The target is an ArsR/SmtB family transcription factor from Brucella pseudogrignonensis. Its binding site is mostly helical, with a hydrophobic patch bordered by charged side chains and loops.

Target sequence: MAQQCAISSGFSLKQNDKPRTSMHHNHPPISDYIQLSQALGAMANPCRLSILYQLKDREMSVAALSDVVGRSSSAVSQHLTKLKDAGLVKSRQYRQQRYYSLSDANIIGLSMKIITDLLNDRTVTITENSGSS

The starting design, a 69-residue minibinder: MTKEEMKQLLIEFIEALLAGADADDAYMDAYYAKYPDDPEAQAEHKLNRRQSKEIKKKLRRRLKAVKAQ

Here is the predicted structure of the unmutated complex.
């Protein structure tokens, strides 16, 4: 069992040049891990995944999202705040309404597909796919 | 990327989702504790807890399957 001493510590937010050794690869900075963890936590909720799915190719107001996901506007607004704080959605004001959209549709779309396959796939596919090709 | 590296990456991804779901449970418990007399809020909280339990069950099953490959 090869035990790699990964990185003794990666804690500086500033660029630090270390002597290069052939053994070490730089880990992403800790801020990237924090952002990823926040994004994954925000995605680990069925209502927030449904919201992200609805925003896949469009902008929507809180009222429109509430209607399509079947939850109260206050619950949807709370979820949108969490998604925005995690960097997954952005908002813009137009007249008297706030519209939400994905911050980066390609990366978020890929992540949602993986999570959806993990959470929701195969129950429907297994039921429909009972035989060979 | 090797098959073993892909397997390990998927394991870590599922473990991060499980940790995220646990943190989200705590967040939602604290949020809805502020509205004990609001029946709509309490119904939303109960639904969220049930759905979180279902997600974690599916994620744990998938984690076991990936580790067994």
């Amino acid at each position: 069992m090869a035990q790699q001493c990964a990185i003794s510590s990666g804690f500086s937010l500033k660029q630090n040049d270390k002597p290069r050794t052939s053994m070490h690869h730089n880990h992403p900075p800790i801020s990237d891990y924090i952002q990823l963890s926040q994004a994954l936590g925000a995605m680990a909720n069925p209502c927030r995944l449904s919201i992200l799915y609805q925003l896949k190719d469009r902008e929507m107001s809180v009222a429109a999202l509430s209607d399509v996901v079947g939850r109260s506007s206050s619950a949807v607004s709370q979820h949108l705040t969490k998604l925005k704080d995690a960097g997954l959605v952005k908002s813009r004001q137009y007249r008297q309404q706030r519209y939400y959209s994905l911050s980066d549709a390609n990366i978020i779309g890929l992540s949602m597909k993986i999570i959806t396959d993990l959470l929701n796939d195969r129950t429907v596919t297994i039921t429909e796919n009972s035989g060979s090709s | 990327m090797t098959k073993e590296e892909m397997k390990q990456l998927l394991i870590e991804f599922i473990e991060a989702l499980l940790a995220g779901a646990d943190a989200d449970d705590a967040y939602m418990d604290a949020y809805y504790a502020k509205y004990p007399d609001d029946p709509e809020a309490q119904a939303e909280h109960k639904l969220n807890r049930r759905q979180s339990k279902e997600i974690k069950k599916k994620l744990r099953r998938r984690l076991k399957a990936v580790k067994a490959q």

All structures and binding effects here are computed predictions, not measurements.

At the start, binder helix 1 sets F13 and L17 against target L40 and I115, while binder D24 pairs with target R48 and K82. Helix 2 runs past target R71, P46, L119 and D121. Each trial swaps binder residues in the parent sequence, meaning the best design so far.

## Trial 1

In helix 1, A16 and A21 graze target L40 and A44, respectively; in helix 2, N48 hydrogen-bonds to target N45. If only improvements are worth keeping, does A16L with A21V and N48Q qualify?

It qualifies: predicted binding goes up, and this becomes the parent sequence. L16 rests against target L36, S37 and L40, and the binder backbone at 16 and 20 hydrogen-bonds to S37. V21 brushes target G41 and A44, and Q48 keeps the N45 bond. Leucine's wider coverage may help, though no swap is isolated.

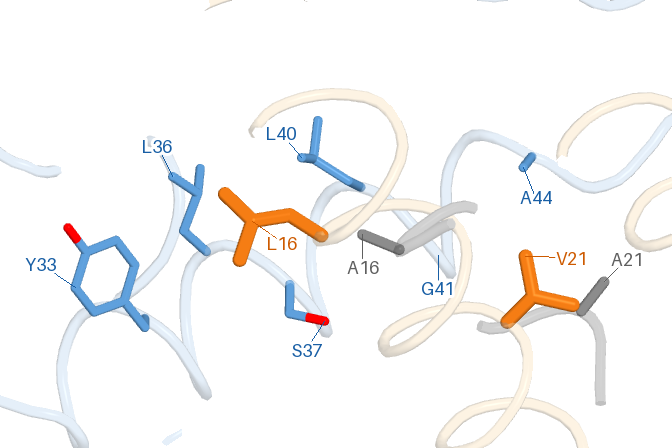
A16L and A21V near target L36, S37, L40 and A44, with old side chains gray, new ones orange and target residues blue. Throughout, dashed lines are the polar contacts of just the one model drawn; only those that persist from model to model count as bonds in the text.

## Trial 2

In helix 1, D24 forms salt bridges with target R48 and K82, and Y32 skims target Q78. Is D24F with Y32A enhancing, neutral or detrimental?

Strongly detrimental, by prediction, so the parent sequence stays. The variant cannot be placed reliably on the target. Phenylalanine cannot form salt bridges, a plausible cause, although Y32A may contribute.

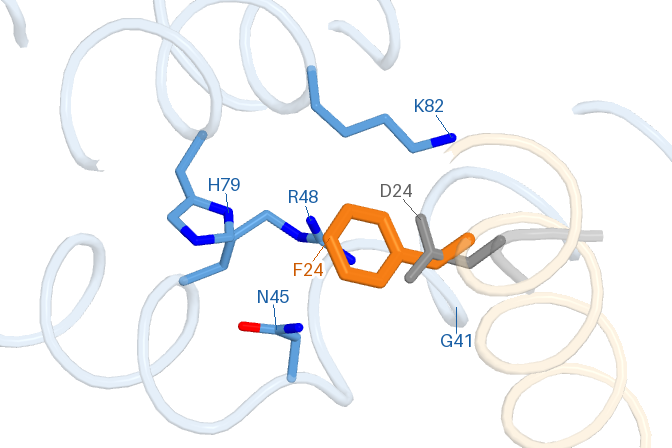
D24F laid onto the parent's pose, near target R48, H79 and K82.

## Trial 3

L17 in helix 1 lies against target L40 and I115. R62 in helix 2 hydrogen-bonds to the backbone of target D117, L118 and R122. Would L17N with R62L bind better or worse than the parent sequence?

Far worse in the prediction, and both are dropped. No dependable pose emerges. An amide on a hydrophobic patch and the removal of arginine's hydrogen-bond donors could each be costly.

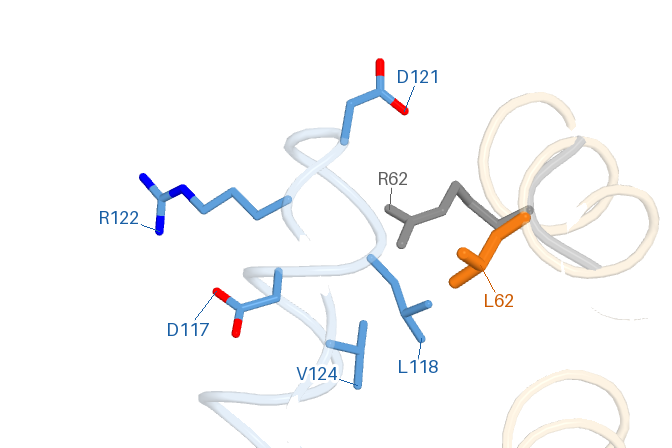
R62L overlaid on the parent's pose, beside target D117, L118, D121 and R122.

## Trial 4

I55, in helix 2, contacts target A44, P46 and L119. Is I55V favorable or unfavorable for binding?

Favorable, as modelled, and it carries forward. V55, one carbon smaller, still meets target P46 and L119, while binder R62 loses its bond to target R122. These contacts do not explain the gain.

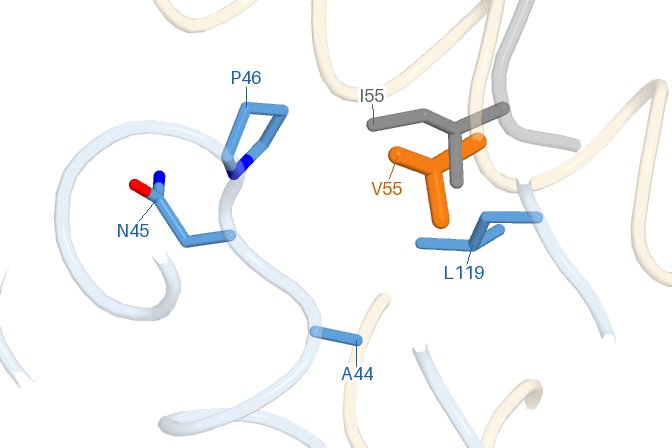
I55V among target A44, N45, P46 and L119.

## Trial 5

Along helix 1, L10 grazes target L118, L17 sits on target L40 and I115, and V21 brushes target G41 and A44. What are L10F, L17D and V21S likely to do to binding?

They are predicted to diminish it sharply, and none is kept. The binder's placement becomes uncertain. Burying aspartate's charge among hydrophobic side chains is a likely penalty, but the other swaps may share the blame.

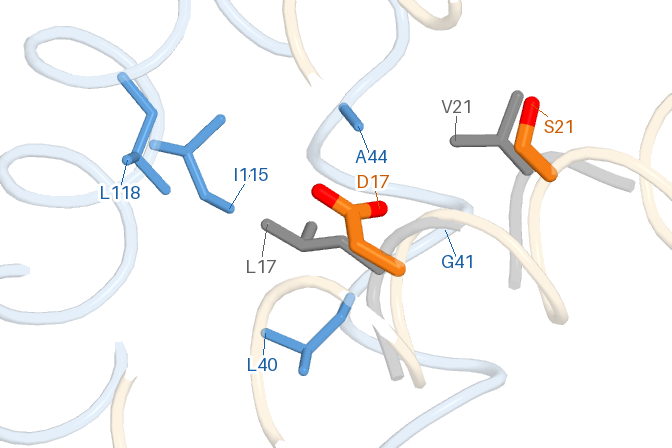
L17D and V21S laid onto the parent's pose, near target L40, G41, A44 and I115.

## Trial 6

In helix 1, A23 just reaches target Q38, and Y31 leans on target Q78. A quick check on A23H with Y31L: gain, loss or wash?

A predicted gain, and both join the parent sequence. H23 settles against target Q38, and L31 keeps the Q78 contact. Binder R62 regains its bond to target R122, while binder Q48 loses its bond to target N45. Histidine's longer reach may help, though neither swap is tested alone.

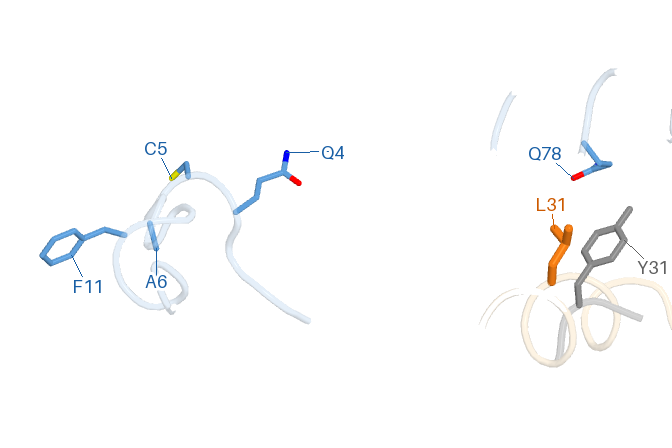
Y31L with target Q78, Q4, C5, A6 and F11.

## Trial 7

M6 in helix 1 skims target I126. In helix 2, R61 pairs with target D121, and R62 bonds to the backbone of target D117, L118 and R122. Do M6T, R61W and R62Q together qualify as an improvement?

They don't; predicted binding is flat, and the parent sequence stands. W61 has no lasting partner, but Q62 keeps the bonds to target L118 and R122. Binder K3, T6 and K7 meet target I126, and binder Q69 bonds to the backbone of target V124, perhaps offsetting the losses.

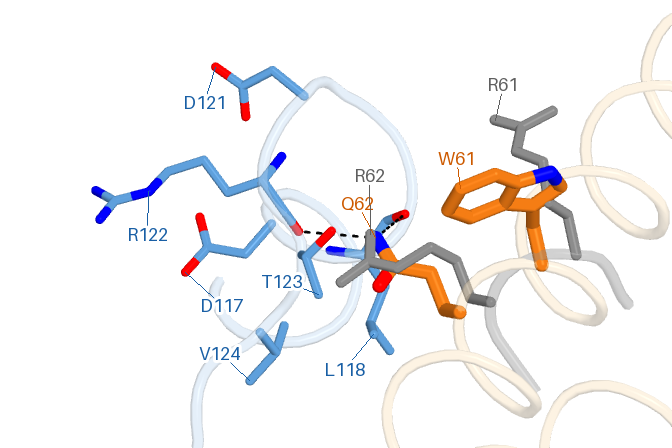
R61W and R62Q near target D117, L118, D121 and R122.

## Trial 8

Within helix 1, M6 lightly touches target I126, and L17 contacts target L40 and I115. How should M6K with L17T be classed: enhancing, neutral or detrimental?

Enhancing, by computation, and both carry forward. K6 stays marginal, and T17 keeps only the target L40 contact. Binder F13 adds target S111, while binder V55 loses target P46. A smaller residue at 17 may let F13 settle differently, but the pair shares the credit.

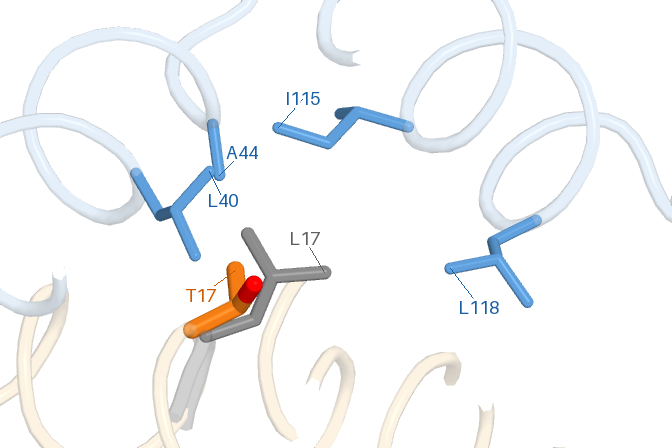
L17T facing target L40, A44, I115 and L118.

## Trial 9

Q48 in helix 2 now only grazes target N45. Would Q48Y bind better or worse than the parent sequence?

Neither; it is predicted to be about the same, so Q48 stays. The ring merely brushes target N45 and R48, suggesting that this position contributes little here.

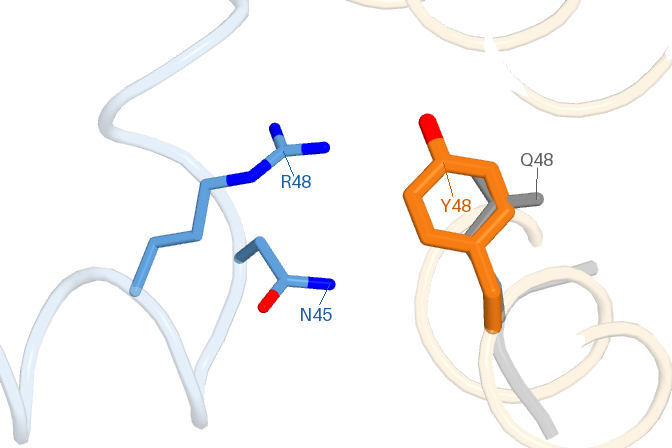
Q48Y beside target N45 and R48.

## Trial 10

In helix 1, F13 nestles among target L40, S111, I114, I115 and L118, and D24 bridges target R48 and K82. Is F13Y with D24E favorable or unfavorable?

Very unfavorable for modelled binding, and neither is kept. Y13 loses target I115 and L118, while E24 meets target A42 and forms neither salt bridge. Both swaps are chemically conservative, but an added hydroxyl may suit the hydrophobic patch poorly, and a longer acid may misplace its charge.

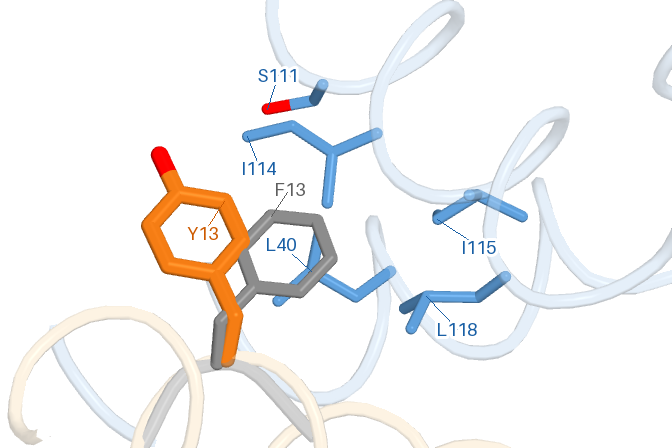
F13Y among target L40, S111, I114, I115 and L118.

## Trial 11

Binder F13 covers the hydrophobic patch, D24 holds its salt bridges, and Y27, also in helix 1, lies along target K82. What are F13L, D24Q and Y27Q likely to do to binding?

Diminish it, according to the prediction, so the parent sequence remains. L13 reaches only target L40 and I114, Q24 turns to target G41 and A42, and Q27 finds no stable contact. Reduced hydrophobic coverage and lost charge pairing are both plausible causes.

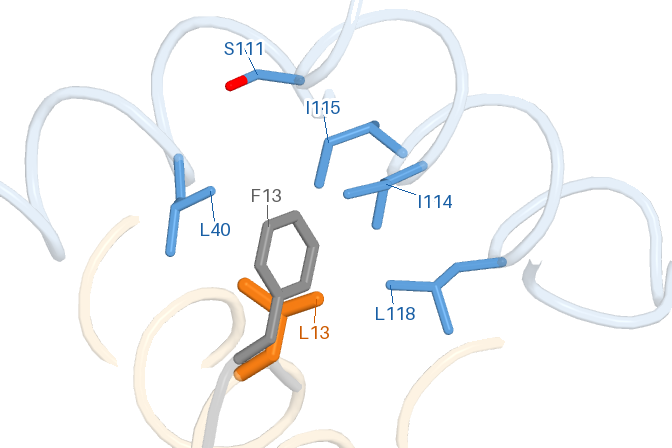
F13L with target L40, S111, I114, I115 and L118.

## Trial 12

V21 in helix 1 skims target G41 and A44. In helix 2, Q51 meets target P46, and V55 now contacts target A44 and L119. V21I, Q51E and V55I together: gain, loss or wash?

A predicted wash, and none is adopted. I21 rests on target A44, E51 keeps target P46, and I55 adds target N45 and P46. Since valine outperforms isoleucine at 55 in trial 4, opposing effects may cancel.

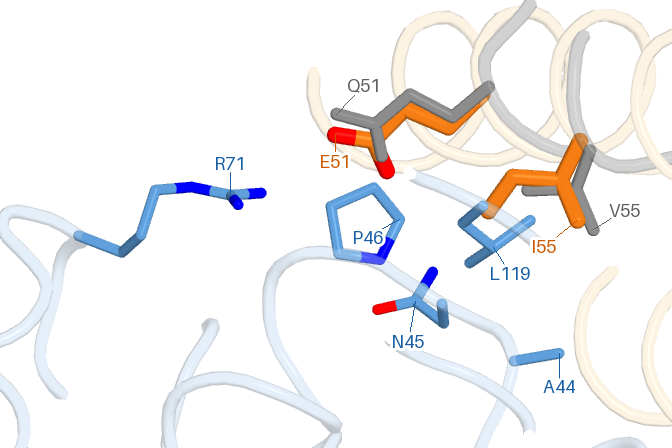
V55I and Q51E near target A44, P46, R71 and L119.

## Trial 13

Binder V21 sits loosely by target G41 and A44, while V55, on the other helix, touches target A44 and L119. With room only for improvements, does V21A with V55I qualify?

It doesn't; computed binding is flat, and both valines stay. A21 grazes target G41, and I55 again adds target N45 and P46. Extra contacts evidently need not improve the prediction.

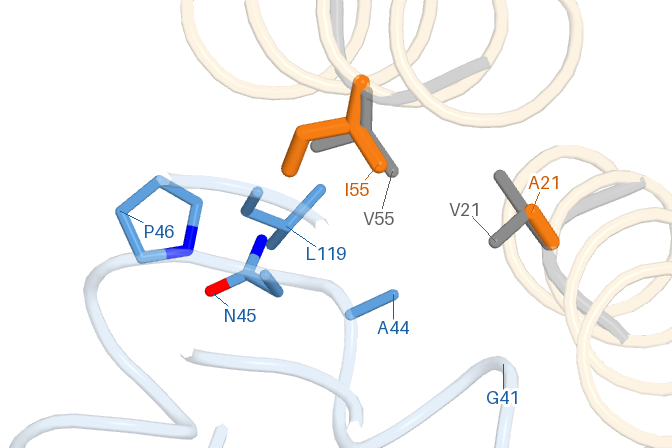
V55I and V21A near target G41, A44, P46 and L119.

## Trial 14

In helix 1, K6 just reaches target I126, and H23 now both touches and hydrogen-bonds to target Q38. Is the effect of K6E with H23A enhancing, neutral or detrimental?

Neutral, as predicted, leaving the parent sequence unchanged. E6 lies against target I126 and bonds to its backbone, while A23 lets go of target Q38. One gain may balance one loss.

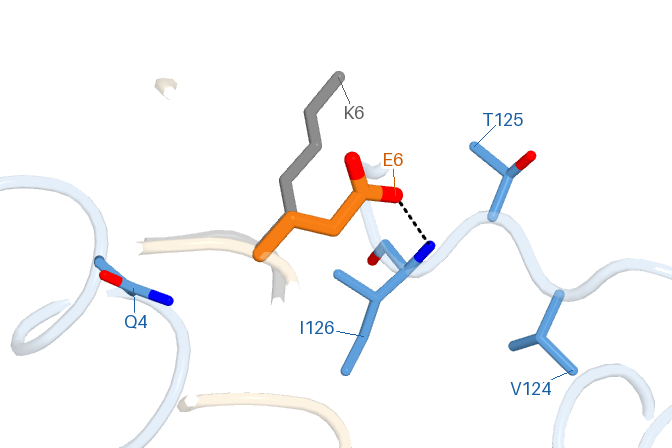
K6E beside target Q4, V124, T125 and I126.

## Trial 15

In helix 2, Q51 rests on target P46, and V55 on target A44 and L119. Would Q51E with V55T bind better or worse?

About the same in the model, so neither carries forward. E51 adds a hydrogen bond to target N45 and a salt bridge to target R71. T55 bonds to the backbone of target A44 but loses target L119. The new polar contacts may only repay the cost of shedding water and hydrophobic contact.

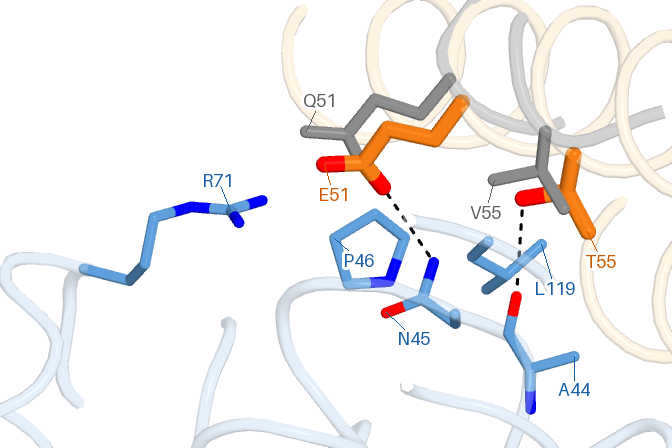
Q51E and V55T with target A44, N45, P46, R71 and L119.

## Trial 16

In helix 1, T17 contacts target L40, and M28 brushes target R48 and H79. Is T17Y with M28T favorable or unfavorable?

Strongly unfavorable, by prediction, and both are discarded. Y17 reaches target L40, M43, I115 and L118 and bonds to the backbone of target S111; T28 bonds to target K82. Binder F13, however, loses target S111 and I115, suggesting that the bulky newcomer competes for its space.

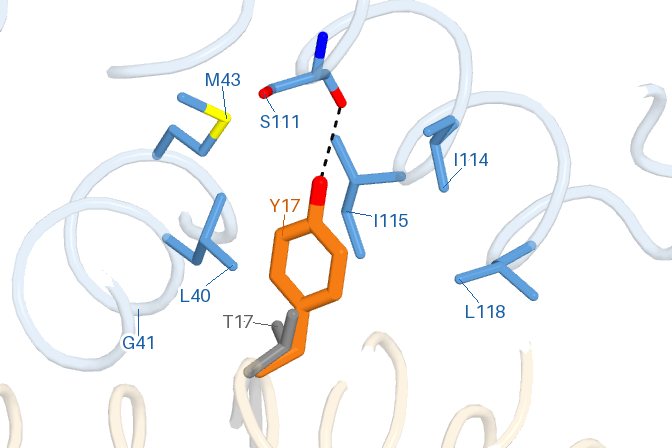
T17Y among target L40, M43, S111, I115 and L118.

## Trial 17

In helix 1, L16 contacts target L36 and S37, and H23 bonds to target Q38. In helix 2, E44 pairs with target R71 and touches target A75. What are L16F, H23Y and E44Q likely to do?

They are expected to diminish binding and are not kept. F16 adds target Y33, but Y23 lacks the hydrogen bond and Q44 the salt bridge. Binder G20 and K58 also lose their bonds to target S37 and L119, respectively. The larger rings may disturb the fit.

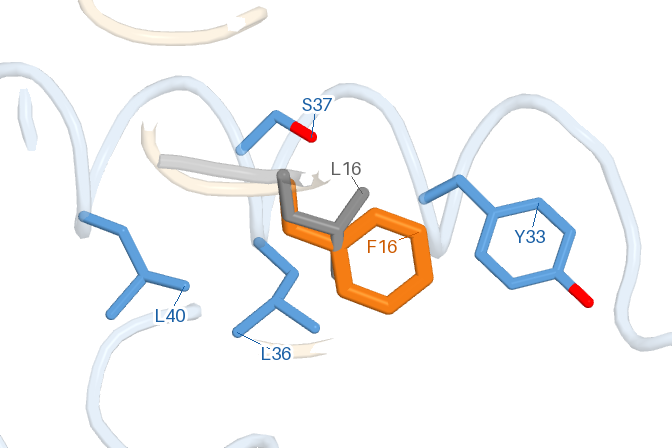
L16F beside target Y33, L36, S37 and L40.

## Trial 18

E44 in helix 2 forms a salt bridge with target R71 and lies against target A75. E44L on its own: gain, loss or wash?

A computed wash, so E44 stays. Leucine keeps the A75 contact without the salt bridge, suggesting that this charge pair adds little or that hydrophobic contact compensates.

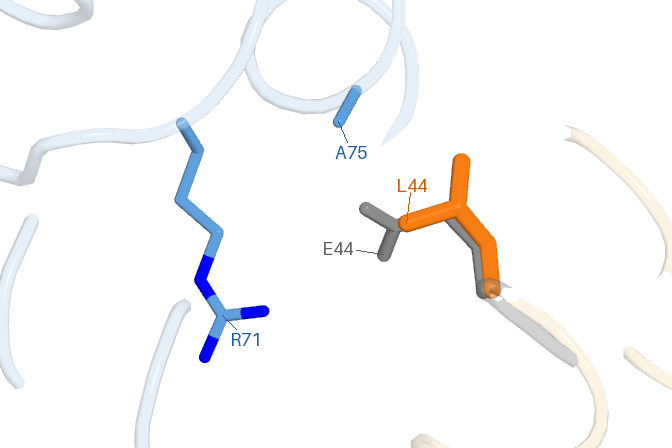
E44L next to target R71 and A75.

## Trial 19

L9 in helix 1 grazes target I126. In helix 2, K58 bonds to the target backbone at L119, and R62 at D117, L118 and R122. Do L9M, K58Y and R62E qualify as an improvement?

They don't; predicted binding falls steeply, and the parent sequence stays. The pose shifts: M9 has no consistent partner, Y58 skims target R122, and E62 forms a salt bridge with that arginine. Binder L10, L16 and V55 lose target V124, L36 and L119, respectively. Removing the donors to the target backbone may unseat helix 2.

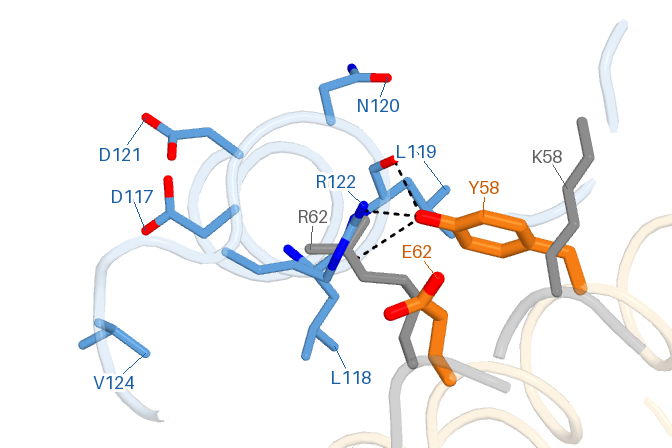
R62E and K58Y near target D117, L118, L119, D121 and R122.

## What the predictions favor

The best design comes from trial 8 and is predicted to bind far better than the start, with a confidently modelled interface. It carries M6K, A16L, L17T, A21V, A23H, Y31L, N48Q and I55V.

Final sequence: MTKEEKKQLLIEFIELTLAGVDHDDAYMDALYAKYPDDPEAQAEHKLQRRQSKEVKKKLRRRLKAVKAQ

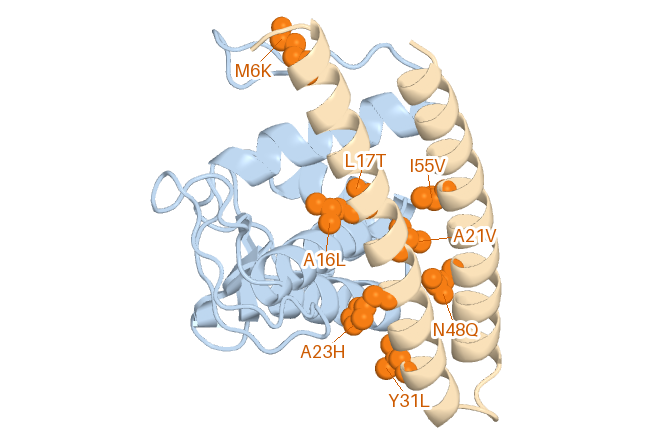
The final complex, with the target pale blue, the binder pale orange and side chains that differ from the start as orange spheres.

Because most swaps come in groups, the preferences at single positions are largely inferred. On binder helix 1, the predictions favor phenylalanine at 13 for the target patch around L40, I115 and L118, with compact threonine beside it at 17. They also favor leucine at 16 against target L36 and S37, and aspartate at 24 between target R48 and K82. Histidine at 23 and leucine at 31 suit target Q38 and Q78.

On helix 2, they favor valine at 55 and retain leucine at 59, both near target L119. Hydrogen-bond donors hold the target backbone: lysine at 58 and arginine at 62, where glutamine also appears tolerated. Binder positions 44, 48 and 51 look more permissive.

The combinations to avoid, by these predictions, are those that replace binder F13 or D24, put asparagine, aspartate or tyrosine at 17, place larger rings at both 16 and 23, or leave 62 without a side-chain hydrogen-bond donor.